Interviewer: The target is a two-component response regulator from Enterobacteriaceae, possibly just one domain: MSRHTLELDGEPIKLTRAEYEMLVAFVTNPGEILSRERLLRMLSARRVENPDLRTVDVLIRRLRHKLSADLLVTQHGEGYFLAADVC

The starting binder is a nanobody: QVQLVETGGGLVQTGGSLRLSCKASGRTFNIVIMGWFRQAPGKERDFVAKIIWNGGSTTYADSVKGRFTISRDNASNMVYLLMNNLKPEDTAVYYCAAMNLDEVLSRGRVKFQYWGQGTQVTVSS

This is the structural model for those sequences.
């Protein structure tokens, strides 16, 4: 089984490395609005191939399509955050 | 589903050392954080240490900083807790815990979902 395959509601969802690492960035920073610039730096630190700011927006769009439109919320002018309760 | 099995607990004298091990099996591909917690009799379960699987960043409770070390072996899906300079107040059942990305996404909650059975650590004076 691929390391970058998720299962949601019994359905396998295949993610690229960049998509997976972006999700990990949100999960490891719960409750935070992550700016495009911070997301870019985190992807670079996780050895994602030379991303740029447009890459961040493309990855967000792809994740919304693959997972849920409501999962990653745009905070206009500030960035994105994971729609999840922090415990 | 993730299964966690702790080993390495036992009886040790004050000032001694133990190394706990936790083996993760099942759907381990999407584990993002693993950690150790402990529960003394009549007390709530307390955080001890955690490690972010990707990158290996660690966090410790103040009561164990400098004495305990969490580490991982990605190849074997093992996490370890090296406990040095043990004190009677470290006596507890120690639990391994894991946070799985699938569960965070499906439940909308960032918390540890999987727990081991626990291993007893007893520190005698």

With each chain numbered sequentially, where do they meet?

Designer: The binder's CDR3 covers a hydrophobic patch including target Leu6, Tyr20, Leu23 and Val27, and reaches the target's tail at Asp85 and Cys87. CDR2 lies near target Glu21 and Thr28. Every structure and outcome here is computed, with no experimental support.

Interviewer: Does p.Gly55Asp/p.Arg109Val undermine what the binder already does well?

Designer: No, it builds on it in the prediction and becomes the baseline. In CDR2, Asp55 forms a salt bridge with target Arg46, where glycine had no steady contact. In CDR3, Val109 keeps arginine's contact with target Cys87 and adds Asp85. Either replacement could be responsible.

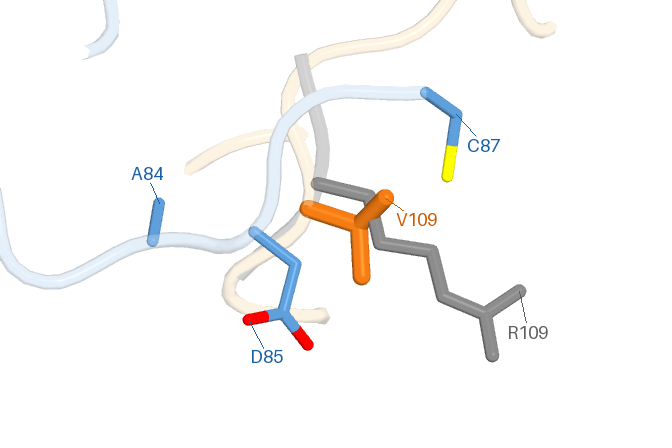
Position 109 in p.Arg109Val, with the old side chain gray, the new orange, and target Ala84, Asp85 and Cys87 blue. Each close-up shows one of several predicted models, with close polar atoms joined by dashes; the text goes by what most predictions agree on, which may be fewer bonds.

Interviewer: Is p.Val109Ile favourable for binding?

Designer: It is predicted to be neutral, so valine stays. The slightly larger isoleucine still rests against target Cys87, though no longer Asp85.

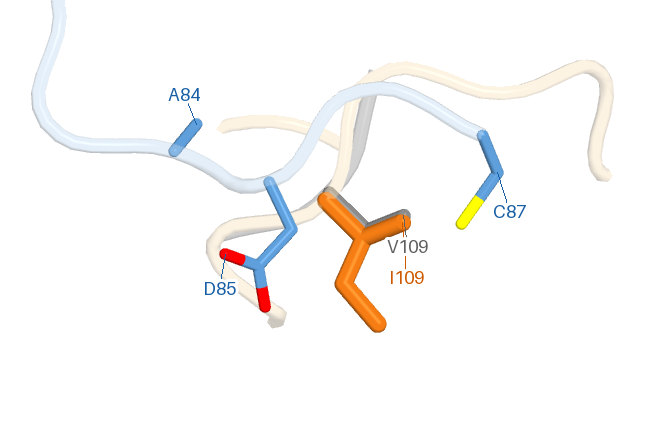
Replacement p.Val109Ile near target Asp85 and Cys87.

Interviewer: After p.Val109Pro/p.Val110Asn, does the binder attach better?

Designer: No, the model has it attaching less well. Pro109 shifts to target Pro30 and Leu82, while Asn110 only grazes Pro30. The backbone hydrogen bonds from binder 108 and 110 to the target's tail disappear, as does Asp55's salt bridge. Proline may distort this stretch, but neither replacement is isolated.

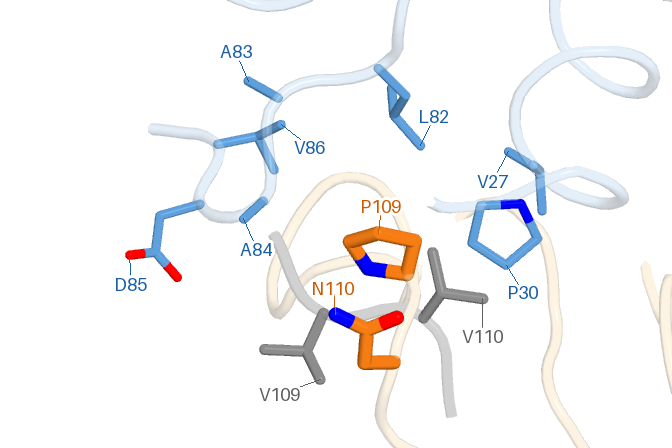
Replacements p.Val109Pro/p.Val110Asn near target Pro30, Leu82 and Asp85.

Interviewer: How does p.Asn54Val look?

Designer: Unremarkable, with predicted binding about unchanged. Valine gives up this CDR2 position's hydrogen bond to target Glu21 and merely brushes its surroundings, suggesting that bond is dispensable. The baseline keeps asparagine.

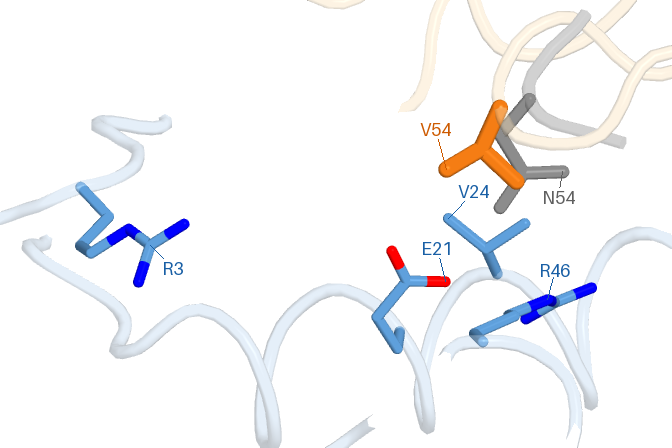
Replacement p.Asn54Val near target Glu21, Val24 and Arg46.

Interviewer: Would p.Phe29Tyr/p.Leu101Asn be a step backward?

Designer: Yes, a large predicted one, with no reliable placement of the binder. Phe29, in CDR1, only skimmed target Tyr20, whereas Leu101, in CDR3, nestled against Leu6, Tyr20 and Val27. Burying a polar amide there is probably costly, though Tyr29 may contribute.

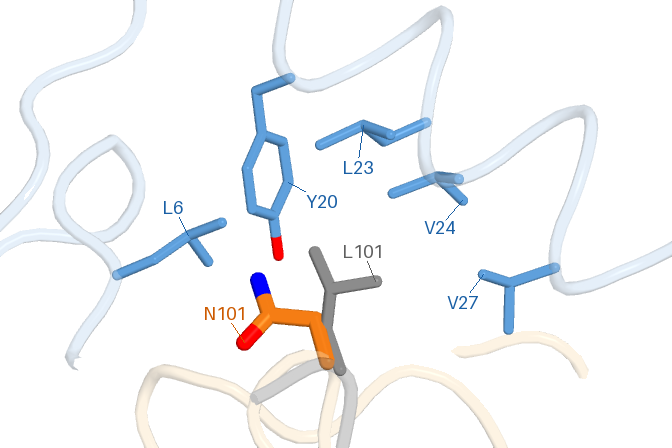
Replacement p.Leu101Asn, laid onto the earlier pose, near target Leu6, Tyr20 and Val27.

Interviewer: Does p.Val32Met/p.Leu101Phe undermine the baseline?

Designer: Yes, severely in the prediction, and the binder's position is uncertain. Val32, in CDR1, lightly touched target Tyr20, Val24 and Val27, the patch Leu101 also uses. Enlarging both may overcrowd it.

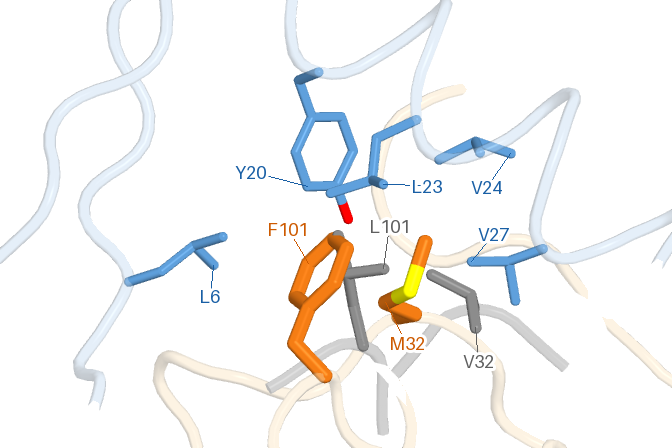
Replacements p.Val32Met/p.Leu101Phe near target Tyr20, Val24 and Val27.

Interviewer: Is p.Val32Tyr a favourable change?

Designer: No, it is predicted to be unfavourable. Tyrosine trades valine's light touches for packing against target Val27 and Thr28, and binder Leu105 gains target Leu67. The contacts don't explain the decline.

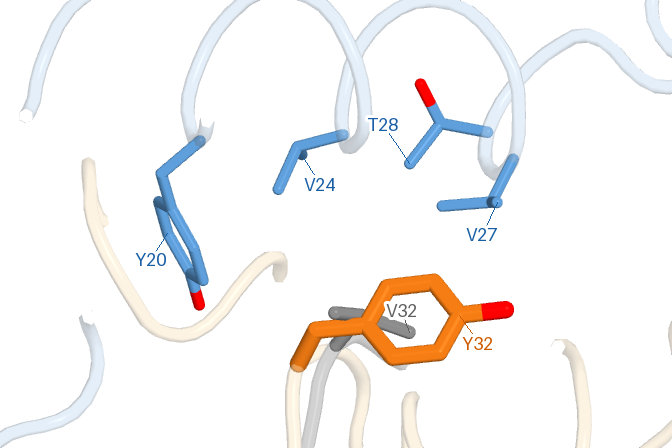
Replacement p.Val32Tyr near target Val27 and Thr28.

Interviewer: Does the binder attach better with p.Val110Phe?

Designer: No, less well, as modelled. The ring keeps target Pro30 and adds Val27, Leu82, Ala84 and Val86. However, the backbone hydrogen bond to target Cys87 goes, along with binder Lys111's contact there. The bulk may push the tail out of alignment.

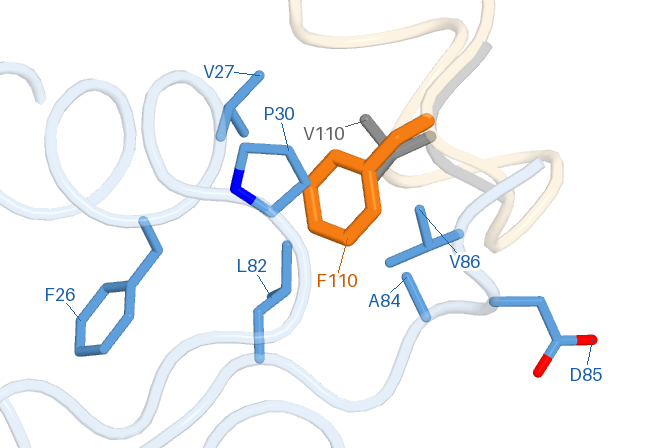
Replacement p.Val110Phe near target Pro30, Leu82 and Val86.

Interviewer: How does p.Leu101Phe look alone?

Designer: Poor: predicted binding deteriorates. Phenylalanine adds target Leu23 and Val24, but binder Asn30 loses its hydrogen bond to target Thr5, and binder Asp102 and Leu105 lose target Leu6 and Leu71, respectively. The rigid ring seems to fit at its neighbours' expense.

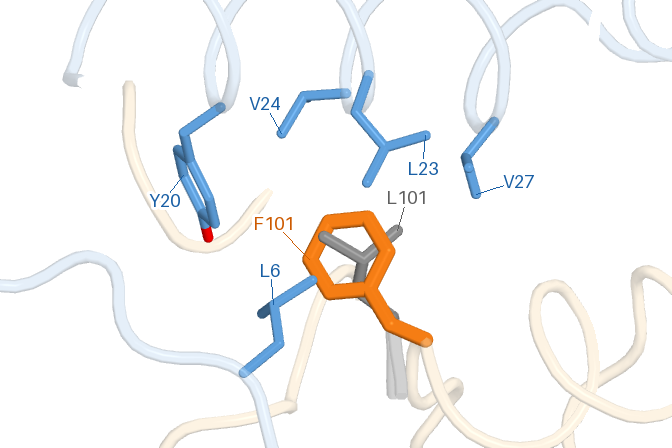
Replacement p.Leu101Phe near target Leu6, Leu23 and Val24.

Interviewer: Would p.Val104Leu/p.Val110Ala set the binder back?

Designer: Yes, a long way in the prediction, leaving no trustworthy pose. These CDR3 valines rested on target Val27 and Pro30, respectively. Leucine may crowd one spot while alanine underfills the other, but their effects can't be separated.

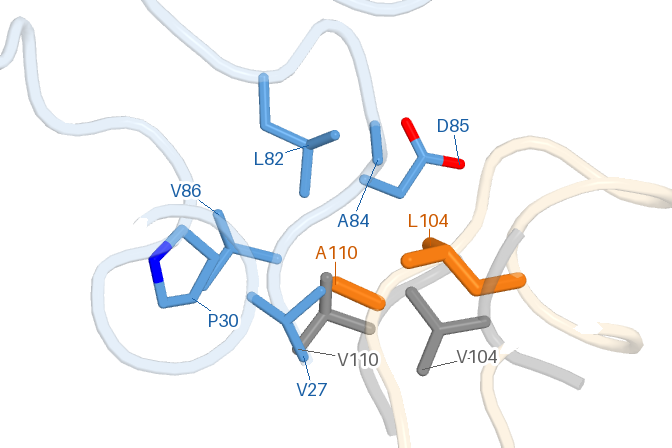
Replacements p.Val104Leu/p.Val110Ala near target Val27 and Pro30.

Interviewer: Does p.Leu105Thr undermine the interface?

Designer: Yes, the model says it does. This CDR3 leucine lay against target Leu23 and Leu71, whereas threonine just grazes Leu8 and Asp9. Asp55's salt bridge and the contacts of binder Leu101 and Asp102 with target Leu6 also vanish. Threonine is probably too short and polar to anchor the loop.

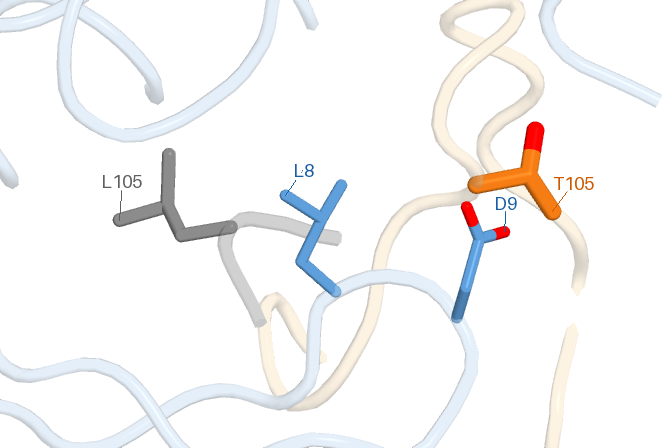
Replacement p.Leu105Thr, with the old binder laid onto the new pose, near target Leu8 and Asp9.

Interviewer: Is p.Leu105Phe favourable?

Designer: No, unfavourable by prediction. Phenylalanine retains target Leu23 and Leu71 and adds Leu82, so lost contacts aren't the explanation. Leucine's shape may simply fit better.

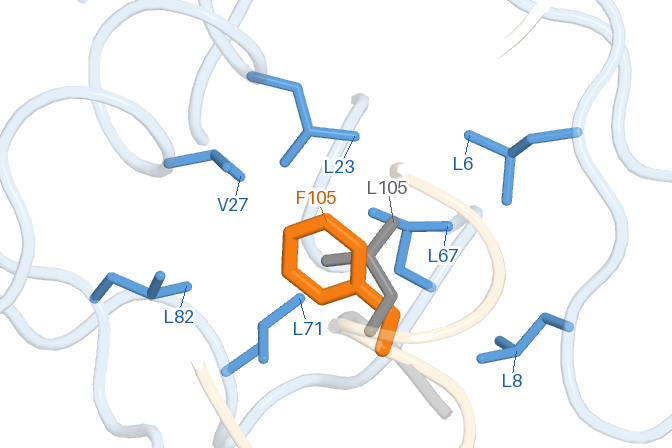
Replacement p.Leu105Phe near target Leu23, Leu71 and Leu82.

Interviewer: After p.Arg27Pro, does the binder attach better?

Designer: No, predicted attachment is about as before. This CDR1 arginine forms a salt bridge with target Glu7, while proline makes no lasting contact. The bridge apparently contributes little, though the baseline retains it.

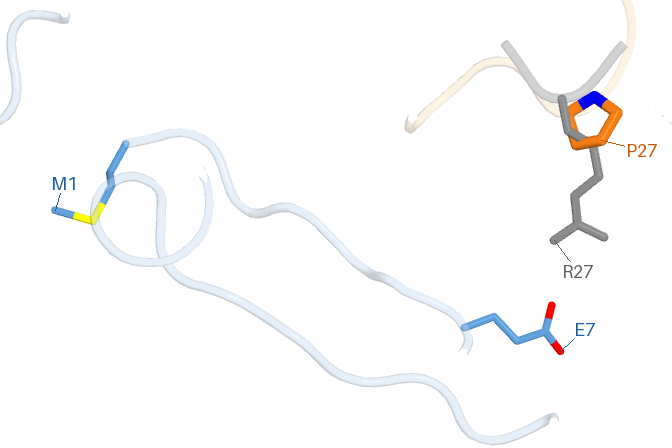
Replacement p.Arg27Pro near target Met1 and Glu7.

Interviewer: How does p.Leu105Trp/p.Gly108Trp look?

Designer: Poor, with weaker binding expected. Trp105 leaves target Leu23 and Leu71, scarcely meeting Glu7, Leu8 and Asp9. Trp108 reaches target Leu71 and keeps its backbone bond to Asp85, but binder Arg27 and Asp55 lose their salt bridges. Together, these large rings probably displace the binder.

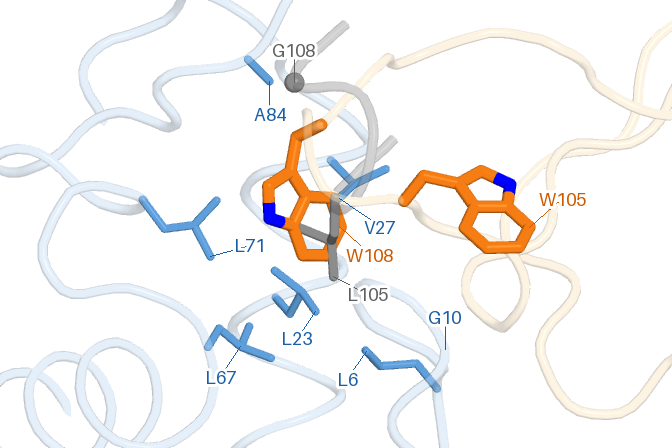
Replacements p.Leu105Trp/p.Gly108Trp near target Leu23 and Leu71.

Interviewer: Would p.Leu101Met be a step backward?

Designer: No, a predicted step forward, and the new baseline. Methionine keeps target Leu6, Tyr20 and Val27 and adds Leu23 and Val24. Phenylalanine reached the same residues, but methionine's flexible, unbranched chain seems to do so without disturbing its neighbours.

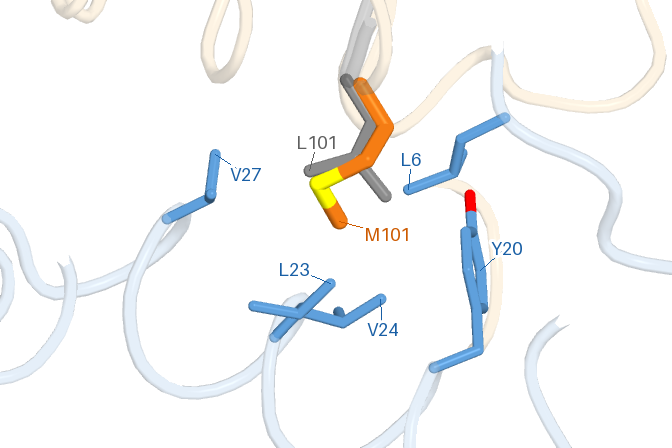
Replacement p.Leu101Met near target Tyr20, Leu23 and Val24.

Interviewer: Does p.Asn54Trp undermine that baseline?

Designer: Yes, predicted binding weakens. Tryptophan swaps the hydrogen bond to target Glu21 for packing against Arg17, Glu21 and Arg46. Valine lost that bond harmlessly, so a bulky ring among charged residues is the likelier problem.

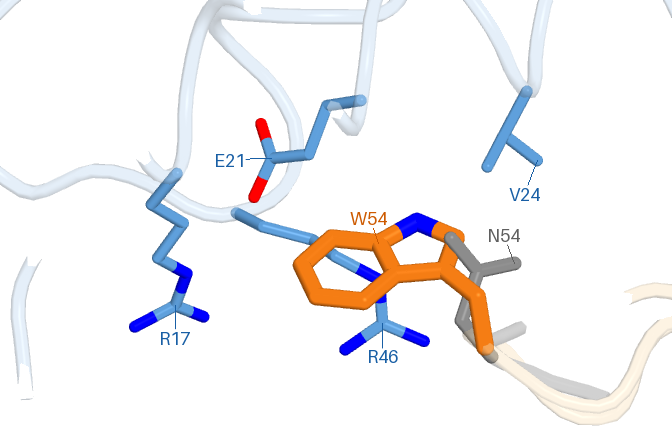
Replacement p.Asn54Trp near target Arg17, Glu21 and Arg46.

Interviewer: Is p.Asn54Asp favourable?

Designer: Neither favourable nor harmful in the model, so asparagine stays. Aspartate gains a salt bridge with target Arg46 but puts a negative charge beside Glu21, its former hydrogen-bond partner. Attraction and repulsion may cancel.

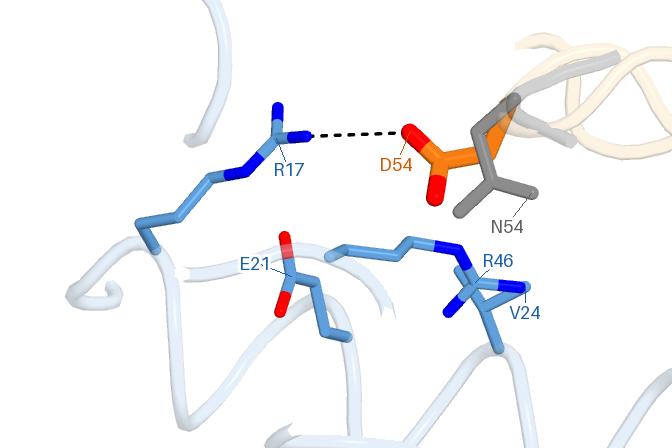
Replacement p.Asn54Asp near target Glu21 and Arg46.

Interviewer: Does the binder attach better after p.Met101Leu/p.Val104Ile?

Designer: No, it is predicted to attach far less well. Returning to leucine gives up target Val24, while Ile104 touches Val27 as valine did. That undoes an earlier gain, but such modest contact changes don't explain so large a drop.

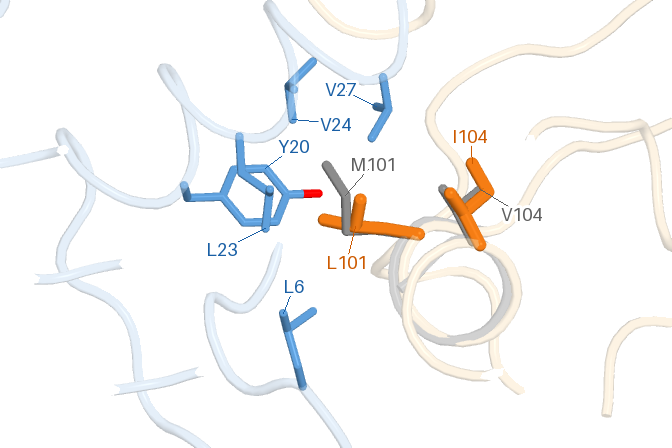
Replacements p.Met101Leu/p.Val104Ile near target Val24 and Val27.

Interviewer: How does p.Asn100Arg look?

Designer: Promising: predicted binding improves, and it becomes the baseline. Neither side chain at this CDR3 position steadily contacts the target, although binder Val32 now packs against target Val27. The effect may be indirect, and its cause is unclear.

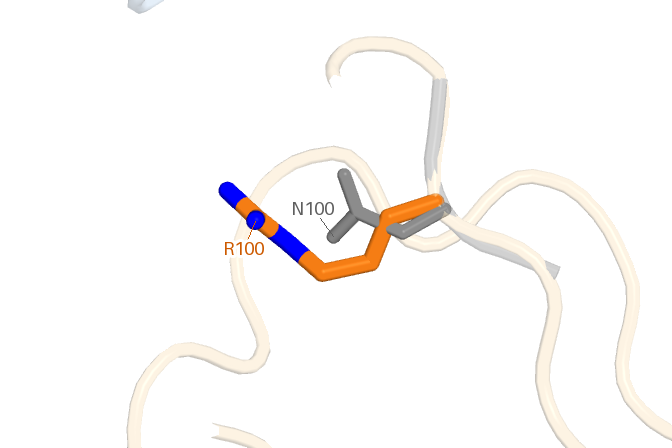
Replacement p.Asn100Arg, with no target residue close enough to draw.

Interviewer: Which design is best overall?

Designer: The one carrying p.Gly55Asp/p.Asn100Arg/p.Leu101Met/p.Arg109Val, which is predicted to bind far better than the start, with a confidently modelled interface: QVQLVETGGGLVQTGGSLRLSCKASGRTFNIVIMGWFRQAPGKERDFVAKIIWNDGSTTYADSVKGRFTISRDNASNMVYLLMNNLKPEDTAVYYCAAMRMDEVLSRGVVKFQYWGQGTQVTVSS

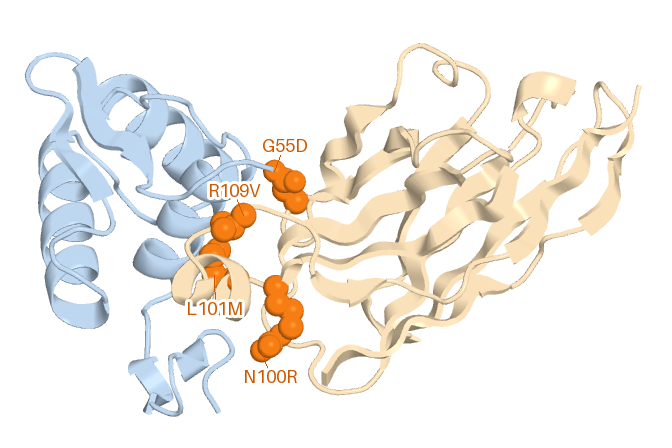
The final complex, with the target pale blue, the binder pale orange and the replaced side chains as orange spheres.

Interviewer: What does this target want from a binder?

Designer: The predictions favour medium-sized hydrophobic side chains in CDR3: flexible methionine at 101 across target Leu6, Tyr20, Leu23, Val24 and Val27, leucine at 105 against Leu23 and Leu71, and valines at 104 and 110 against Val27 and Pro30. They also favour preserving the backbone hydrogen bonds from binder 108 and 110 to the target's tail, with valine or isoleucine at 109.

Around that core, the best design has Asp55 facing target Arg46, and Arg100 helping without direct contact. Binder 27 tolerates proline, and 54 accepts small side chains.

The predictions discourage aromatic replacements at binder 32, 54, 101, 105 and 110, and probably short polar residues in the hydrophobic core. Larger rings often touch more of this target yet fare worse, so a close fit appears to matter more than bulk.